# Substitutions in a minibinder for an AraC effector-binding domain

The target was an AraC effector-binding domain-containing protein from Bacilli.

Target sequence: MKLYEIDSVRTNNFSKDVGEKIGQLWSQVMSQVQNDDTVIYGIYHDYENDYHGDYTLTIASEQKTVKRLLDIPSQKYELFPVDTTSEIGVIEAWQKVWSLEEESKIERTYQYDFEKYDLDGTVTLYIGIQ

Starting binder: SVEEKFQELIDLLDEIKEASSKPRLVKIMKSHLVGPFLKIAPFLKKEYGEEEKEKVREMEESVLEQMISVLEEYKNQ

None of these binders was made or assayed; structures and binding effects alike are predictions.

1. With binder lysine 22 to alanine, isoleucine 28 to valine and phenylalanine 43 to tyrosine applied, predicted binding was roughly maintained. Ala22, in a loop, lost the hydrogen bonds to the backbone of target Met30 and Val33, suggesting that these were dispensable. In helix 2, Val28 and Tyr43 kept their largely aromatic partners. The starting design remained the template, the best design so far and the basis for the next variant.

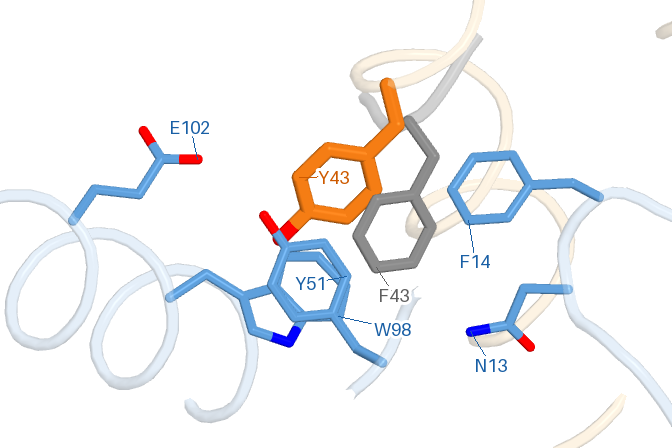
Phenylalanine 43 to tyrosine, with the old side chain gray, the new one orange, and target residues including Phe14, Tyr51 and Trp98 blue. In every panel, a dashed line is a polar contact in that particular model; some don't hold up in repeat predictions, and the text doesn't count them.

2. Changing methionine 29 to alanine, histidine 32 to leucine and glutamine 66 to lysine was predicted to impair recognition severely. In helix 2, Ala29 lost target Met30 and Leu32 lost target Leu57. In helix 3, Lys66 lacked glutamine's hydrogen bonds to the target backbone. Lost packing and lost bonds could both have contributed.

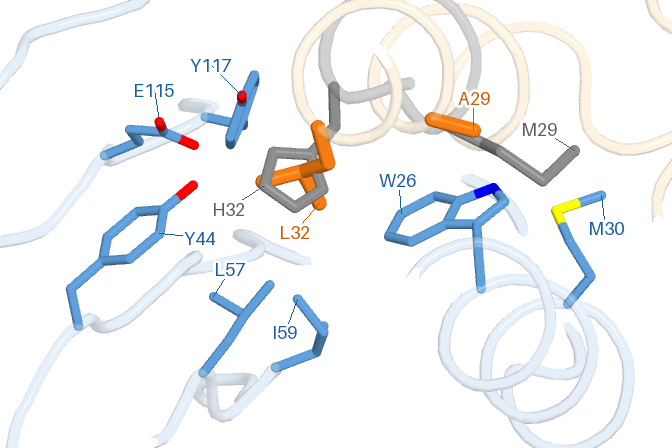
Histidine 32 to leucine and methionine 29 to alanine, near target Trp26, Met30 and Leu57.

3. The proline 36 to glutamate variant behaved in the model as a greatly improved binder and became the template. Glu36 kept the contact with target Ile22 and added packing and a hydrogen bond with target Tyr44. Proline cannot donate a backbone hydrogen bond, so replacing it may also have steadied helix 2. These gains apparently outweighed the nearby negative charge of target Glu115.

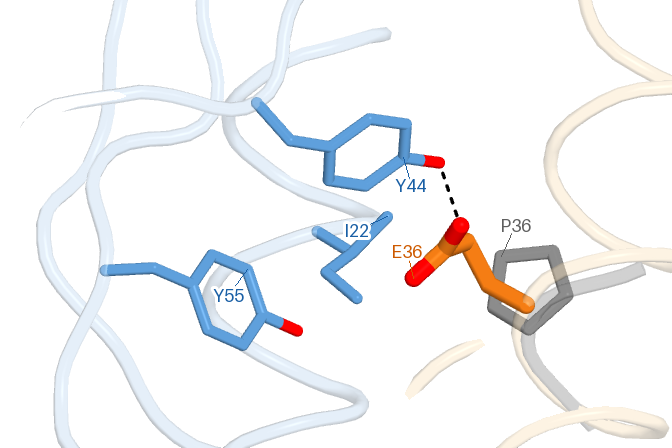
Proline 36 to glutamate, beside target Ile22, Tyr44 and Tyr55.

4. With phenylalanine 43 to tryptophan, the binder was predicted to rank alongside the template, which was retained. Both rings lay against target Asn13, Phe14, Tyr51 and Trp98. This aromatic patch seemed to have room for tryptophan but offered it no new partner.

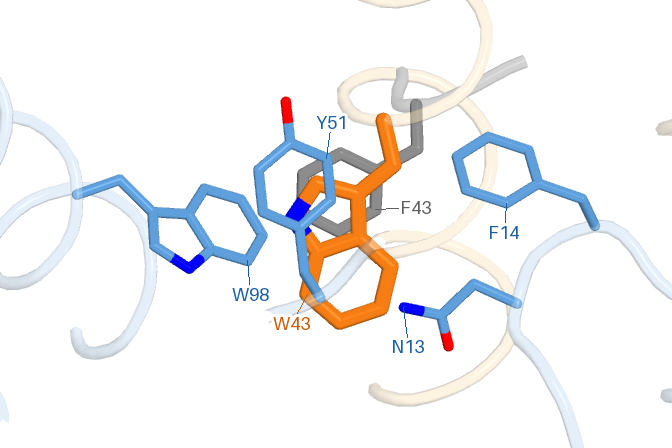
Phenylalanine 43 to tryptophan, among target Asn13, Phe14, Tyr51 and Trp98.

5. For valine 26 to arginine, leucine 44 to valine and glutamine 66 to methionine, the binding prediction was unfavorable. In helix 2, Arg26 made fuller contact with target Met30, but the shorter Val44 nearly lost target Phe14. Met66 gave up the hydrogen bonds to the backbone of target Lys16, Gly19 and Glu20. Either loss might have outweighed the added packing.

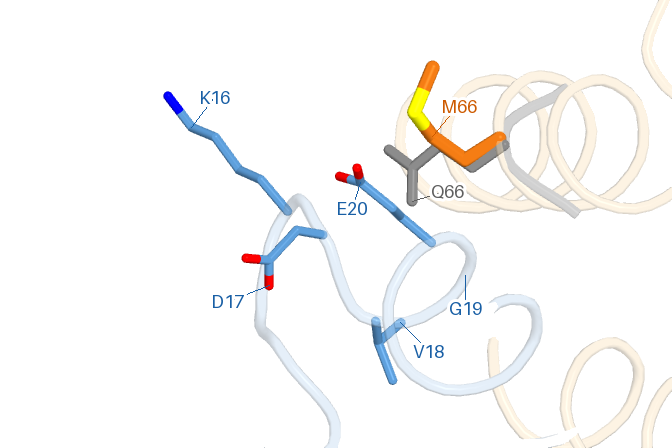
Glutamine 66 to methionine, alongside target Lys16 through Glu20.

6. Isoleucine 28 to arginine, methionine 29 to aspartate and serine 31 to isoleucine were tried; modelled binding dropped steeply. The binder could not be placed reliably, leaving no new contacts to interpret. Its Ile28 and Met29 had together covered target Trp26, Met30, Ile40 and Tyr117, a largely nonpolar surface where burying charges would probably be costly.

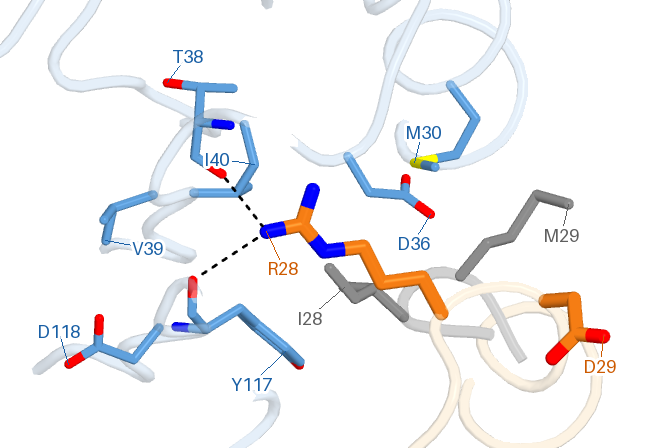
Isoleucine 28 to arginine and methionine 29 to aspartate, with target Met30, Ile40 and Tyr117.

7. With valine 70 to glutamine applied, computed binding stayed about level, and the template stood. Both side chains reached from helix 3 to target Glu20, Gly23 and Gln24. This fairly polar surface seemed to accept an amide as readily as a small hydrophobic group.

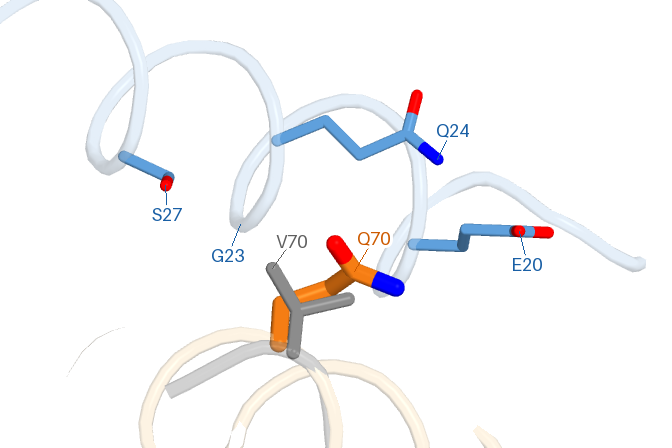
Valine 70 to glutamine, facing target Glu20, Gly23 and Gln24.

8. On changing lysine 22 to glutamate, leucine 25 to phenylalanine and lysine 46 to phenylalanine, recognition was expected to deteriorate. Glu22 bonded to the backbone of target Asp36 but brought two negative charges together, a plausible penalty. In helix 2, Phe25 kept leucine's hydrophobic partners but lost its backbone bond to that aspartate. Phe46 found no lasting contact where lysine had grazed target Tyr51.

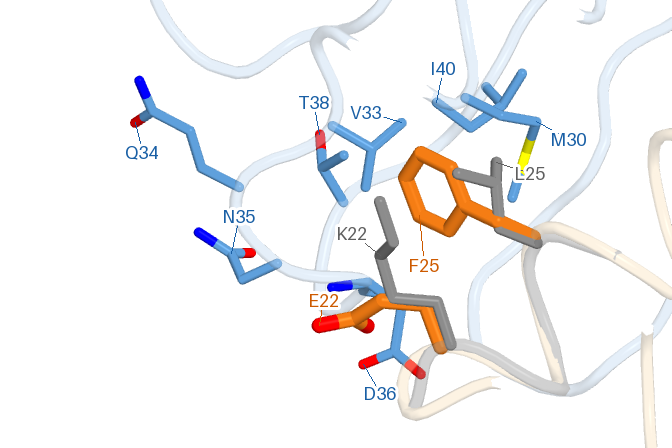
Leucine 25 to phenylalanine and lysine 22 to glutamate, near target Val33, Asp36 and Ile40.

9. The variant combining valine 26 to tryptophan, glutamate 47 to asparagine and tyrosine 74 to histidine behaved as a weaker binder in the prediction. Trp26 of the binder still only brushed target Met30, and Asn47, also in helix 2, stayed against target Phe14. The clearest change was in helix 3, where His74 gained a hydrogen bond to target Ser27 but lost tyrosine's packing against target Met30, perhaps a poor exchange.

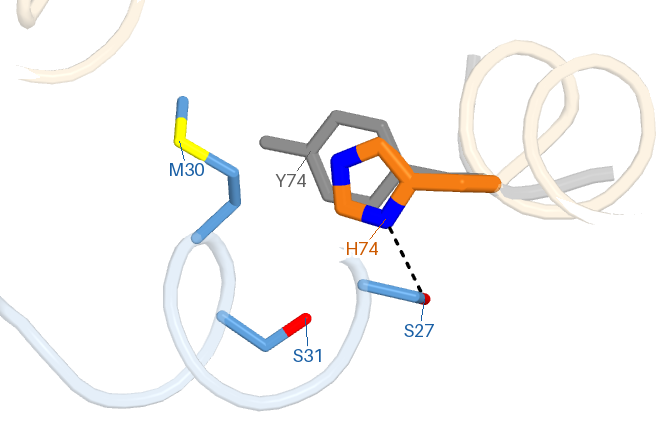
Tyrosine 74 to histidine, beside target Ser27, Met30 and Ser31.

10. With methionine 29 to tyrosine, lysine 39 to tryptophan and valine 70 to histidine, predicted binding ranked far below the template's. Positions 29 and 70 kept their partners. Lys39, in helix 2, had packed against target Ile91, Trp94 and Trp98 while forming a hydrogen bond with target Tyr44 and a salt bridge with target Glu115. Trp39 found other packing but made neither polar link. Losing the positive charge may also have exposed repulsion between binder Glu36 and target Glu115.

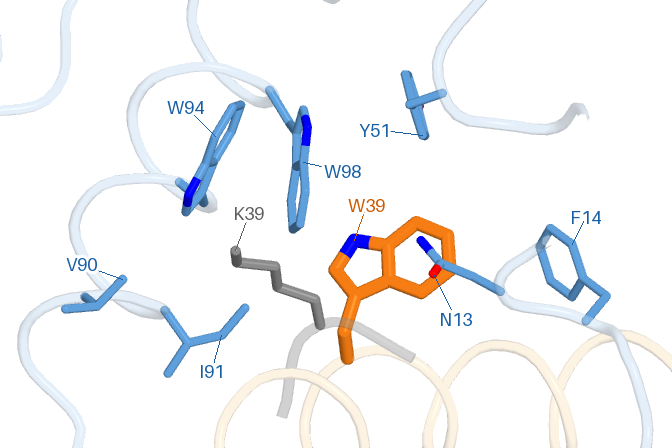
Lysine 39 to tryptophan, among target Tyr51, Ile91, Trp94 and Trp98.

11. For methionine 29 to tryptophan, lysine 30 to tyrosine and tyrosine 74 to lysine, the computed effect was strongly unfavorable. Tyr30, in helix 2, replaced a salt bridge to target Glu87 with a hydrogen bond and packing. Lys74 left target Ser27 and Met30 to bond with target Ser31. Trp29 kept methionine's partners and added target Ser27, so extra contact alone did not ensure a better design.

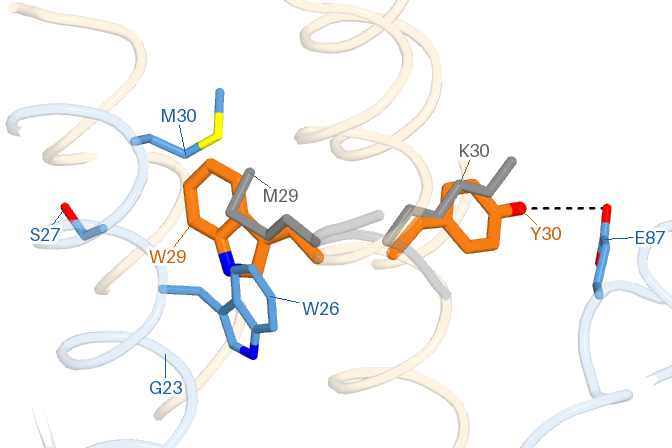
Methionine 29 to tryptophan and lysine 30 to tyrosine, near target Trp26, Met30 and Glu87.

12. Lysine 22 to isoleucine, valine 70 to leucine and tyrosine 74 to glutamine were tried; binding fell, according to the model. Ile22 traded hydrogen bonds for packing, Leu70 kept valine's partners, and Gln74 lost target Ser27. Removing binder Tyr74 again accompanied a decline, which suggested a role for its ring without isolating one.

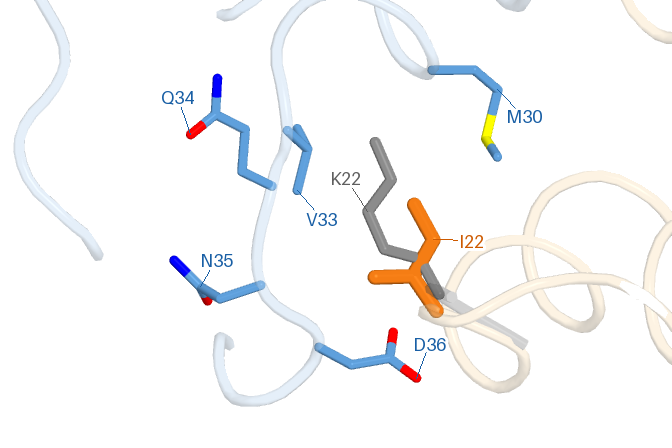
Lysine 22 to isoleucine, beside target Met30, Asn35 and Asp36.

13. With glutamine 66 to serine applied, predicted binding was essentially maintained, and the template was kept. Ser66 still touched target Gly19 and Glu20 but made none of glutamine's bonds to the target backbone. Those bonds apparently added little, making their loss a less likely explanation for variants 2 and 5.

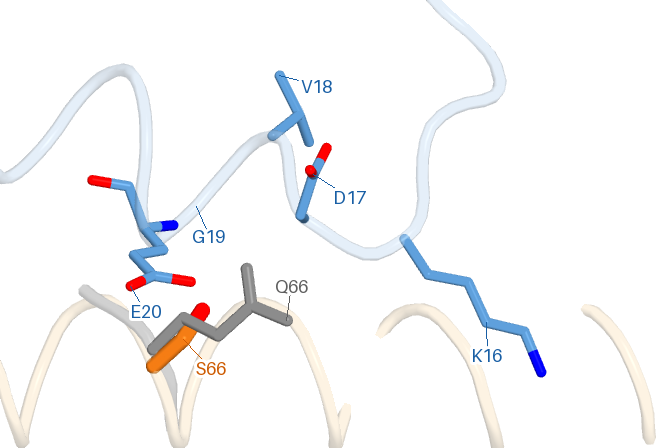
Glutamine 66 to serine, alongside target Lys16 through Glu20.

14. Changing leucine 25 to histidine, histidine 32 to valine and phenylalanine 43 to glutamine was expected to weaken recognition sharply. His25 placed a polar ring against target Met30, Val33 and Ile40. Val32 lost the template's hydrogen bonds to target Trp26 and Tyr44, and Gln43 lost target Phe14 and Trp98. New bonds to target Asn13 and the backbone of target Asn35 evidently did not compensate.

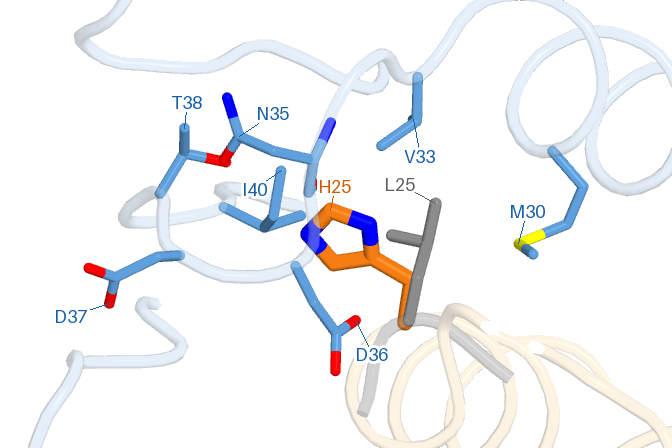
Leucine 25 to histidine, among target Met30, Val33, Asn35 and Ile40.

15. The variant with only histidine 32 to leucine behaved as a compromised binder in the model. His32 had bonded to target Trp26 and Tyr44 and rested against target Trp26 and Leu57, whereas Leu32 touched only target Ile59. Although binder Leu13 and Ile16 now reached that tryptophan, the site appeared to prefer a ring that could both pack and form hydrogen bonds.

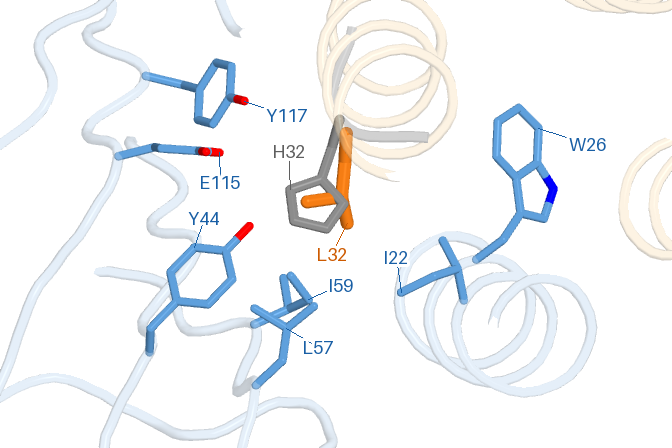
Histidine 32 to leucine, near target Trp26, Tyr44, Leu57 and Ile59.

16. With lysine 22 to threonine, serine 31 to threonine and phenylalanine 43 to tyrosine, the binder was predicted to rank above the template and replaced it. Thr31, with its extra methyl group, settled against target Tyr117, which serine had only skimmed from helix 2. Thr22 lost lysine's hydrogen bonds and lay against target Gln34 and Asp36, while binder Arg24 gained packing and another bond with that aspartate. Tyr43 kept the same partners. The benefit may therefore have arisen around the threonines, though neither was tried alone.

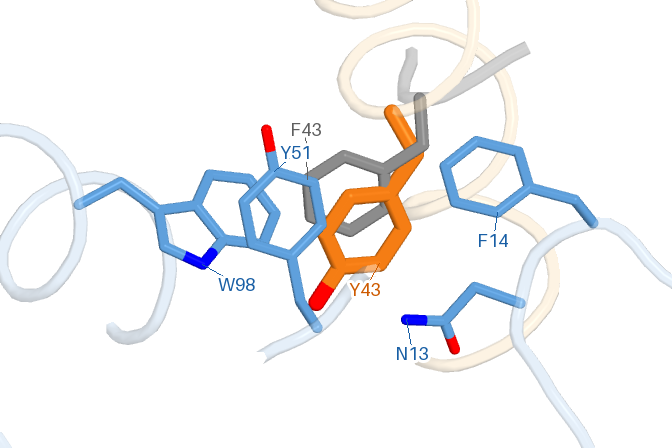
Phenylalanine 43 to tyrosine, among target Asn13, Phe14, Tyr51 and Trp98.

17. For lysine 39 to tyrosine, methionine 59 to histidine and valine 70 to glutamine, the binding prediction was highly unfavorable. The binder shifted on the target, and its Tyr39 lacked lysine's contacts with target Tyr44, Trp94 and Trp98. His59 in helix 3 exchanged several glancing contacts for a bond to target Glu20, while Gln70 only grazed target Ser27. Since Gln70 alone had been tolerated in an earlier template, the other substitutions were likelier causes.

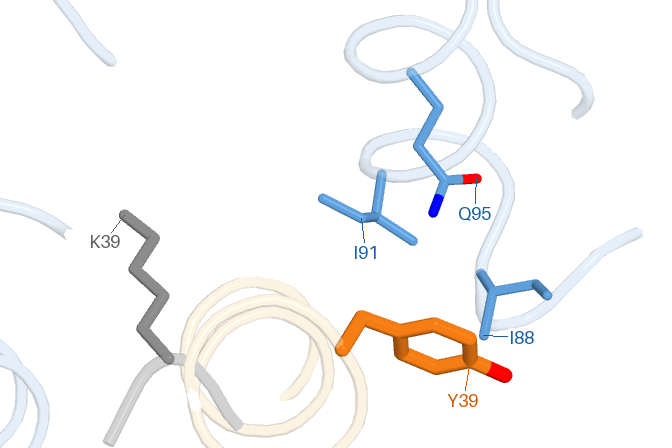
Lysine 39 to tyrosine, with the old binder overlaid on the new pose, near target Ile88, Ile91 and Gln95.

The best design was variant 16, predicted to bind far better than the start, with a confidently modelled interface. It carried lysine 22 to threonine, serine 31 to threonine, proline 36 to glutamate and phenylalanine 43 to tyrosine.

Final binder: SVEEKFQELIDLLDEIKEASSTPRLVKIMKTHLVGEFLKIAPYLKKEYGEEEKEKVREMEESVLEQMISVLEEYKNQ

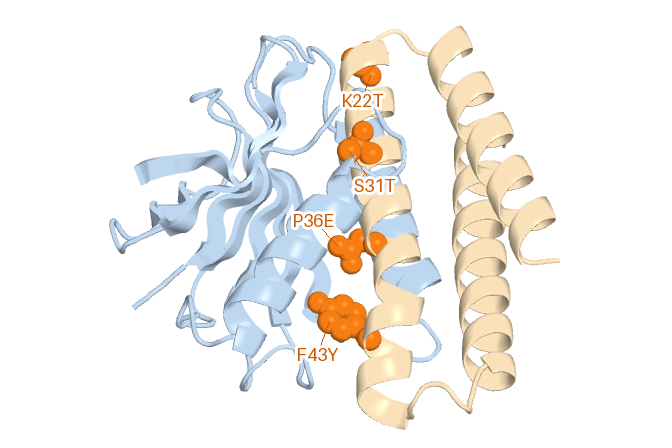
The final complex, with the target pale blue, the binder pale orange, and side chains that differ from the start as orange spheres.

The predictions favored an interface carried mainly by binder helix 2, with a polar center where His32, Glu36 and Lys39 all hydrogen-bonded to target Tyr44. Single substitutions supported histidine at 32 and glutamate at 36, while the case for lysine at 39 rested on combined ones. Around this center, the best design placed hydrophobic Leu25, Ile28 and Met29 over target Trp26, Met30 and Ile40, with Arg24 bonding to the target backbone and threonines at 22 and 31. Binder position 43 accepted phenylalanine, tyrosine or tryptophan. In helix 3, Tyr74 seemed worth keeping, whereas 66 tolerated serine and 70 glutamine.

The predictions disfavored proline at binder position 36 and leucine at 32. Less certainly, because substitutions came together, they argued against charged or strongly polar groups at 25, 28 and 29, aromatic rings at 39, and an acid at 22 beside target Asp36.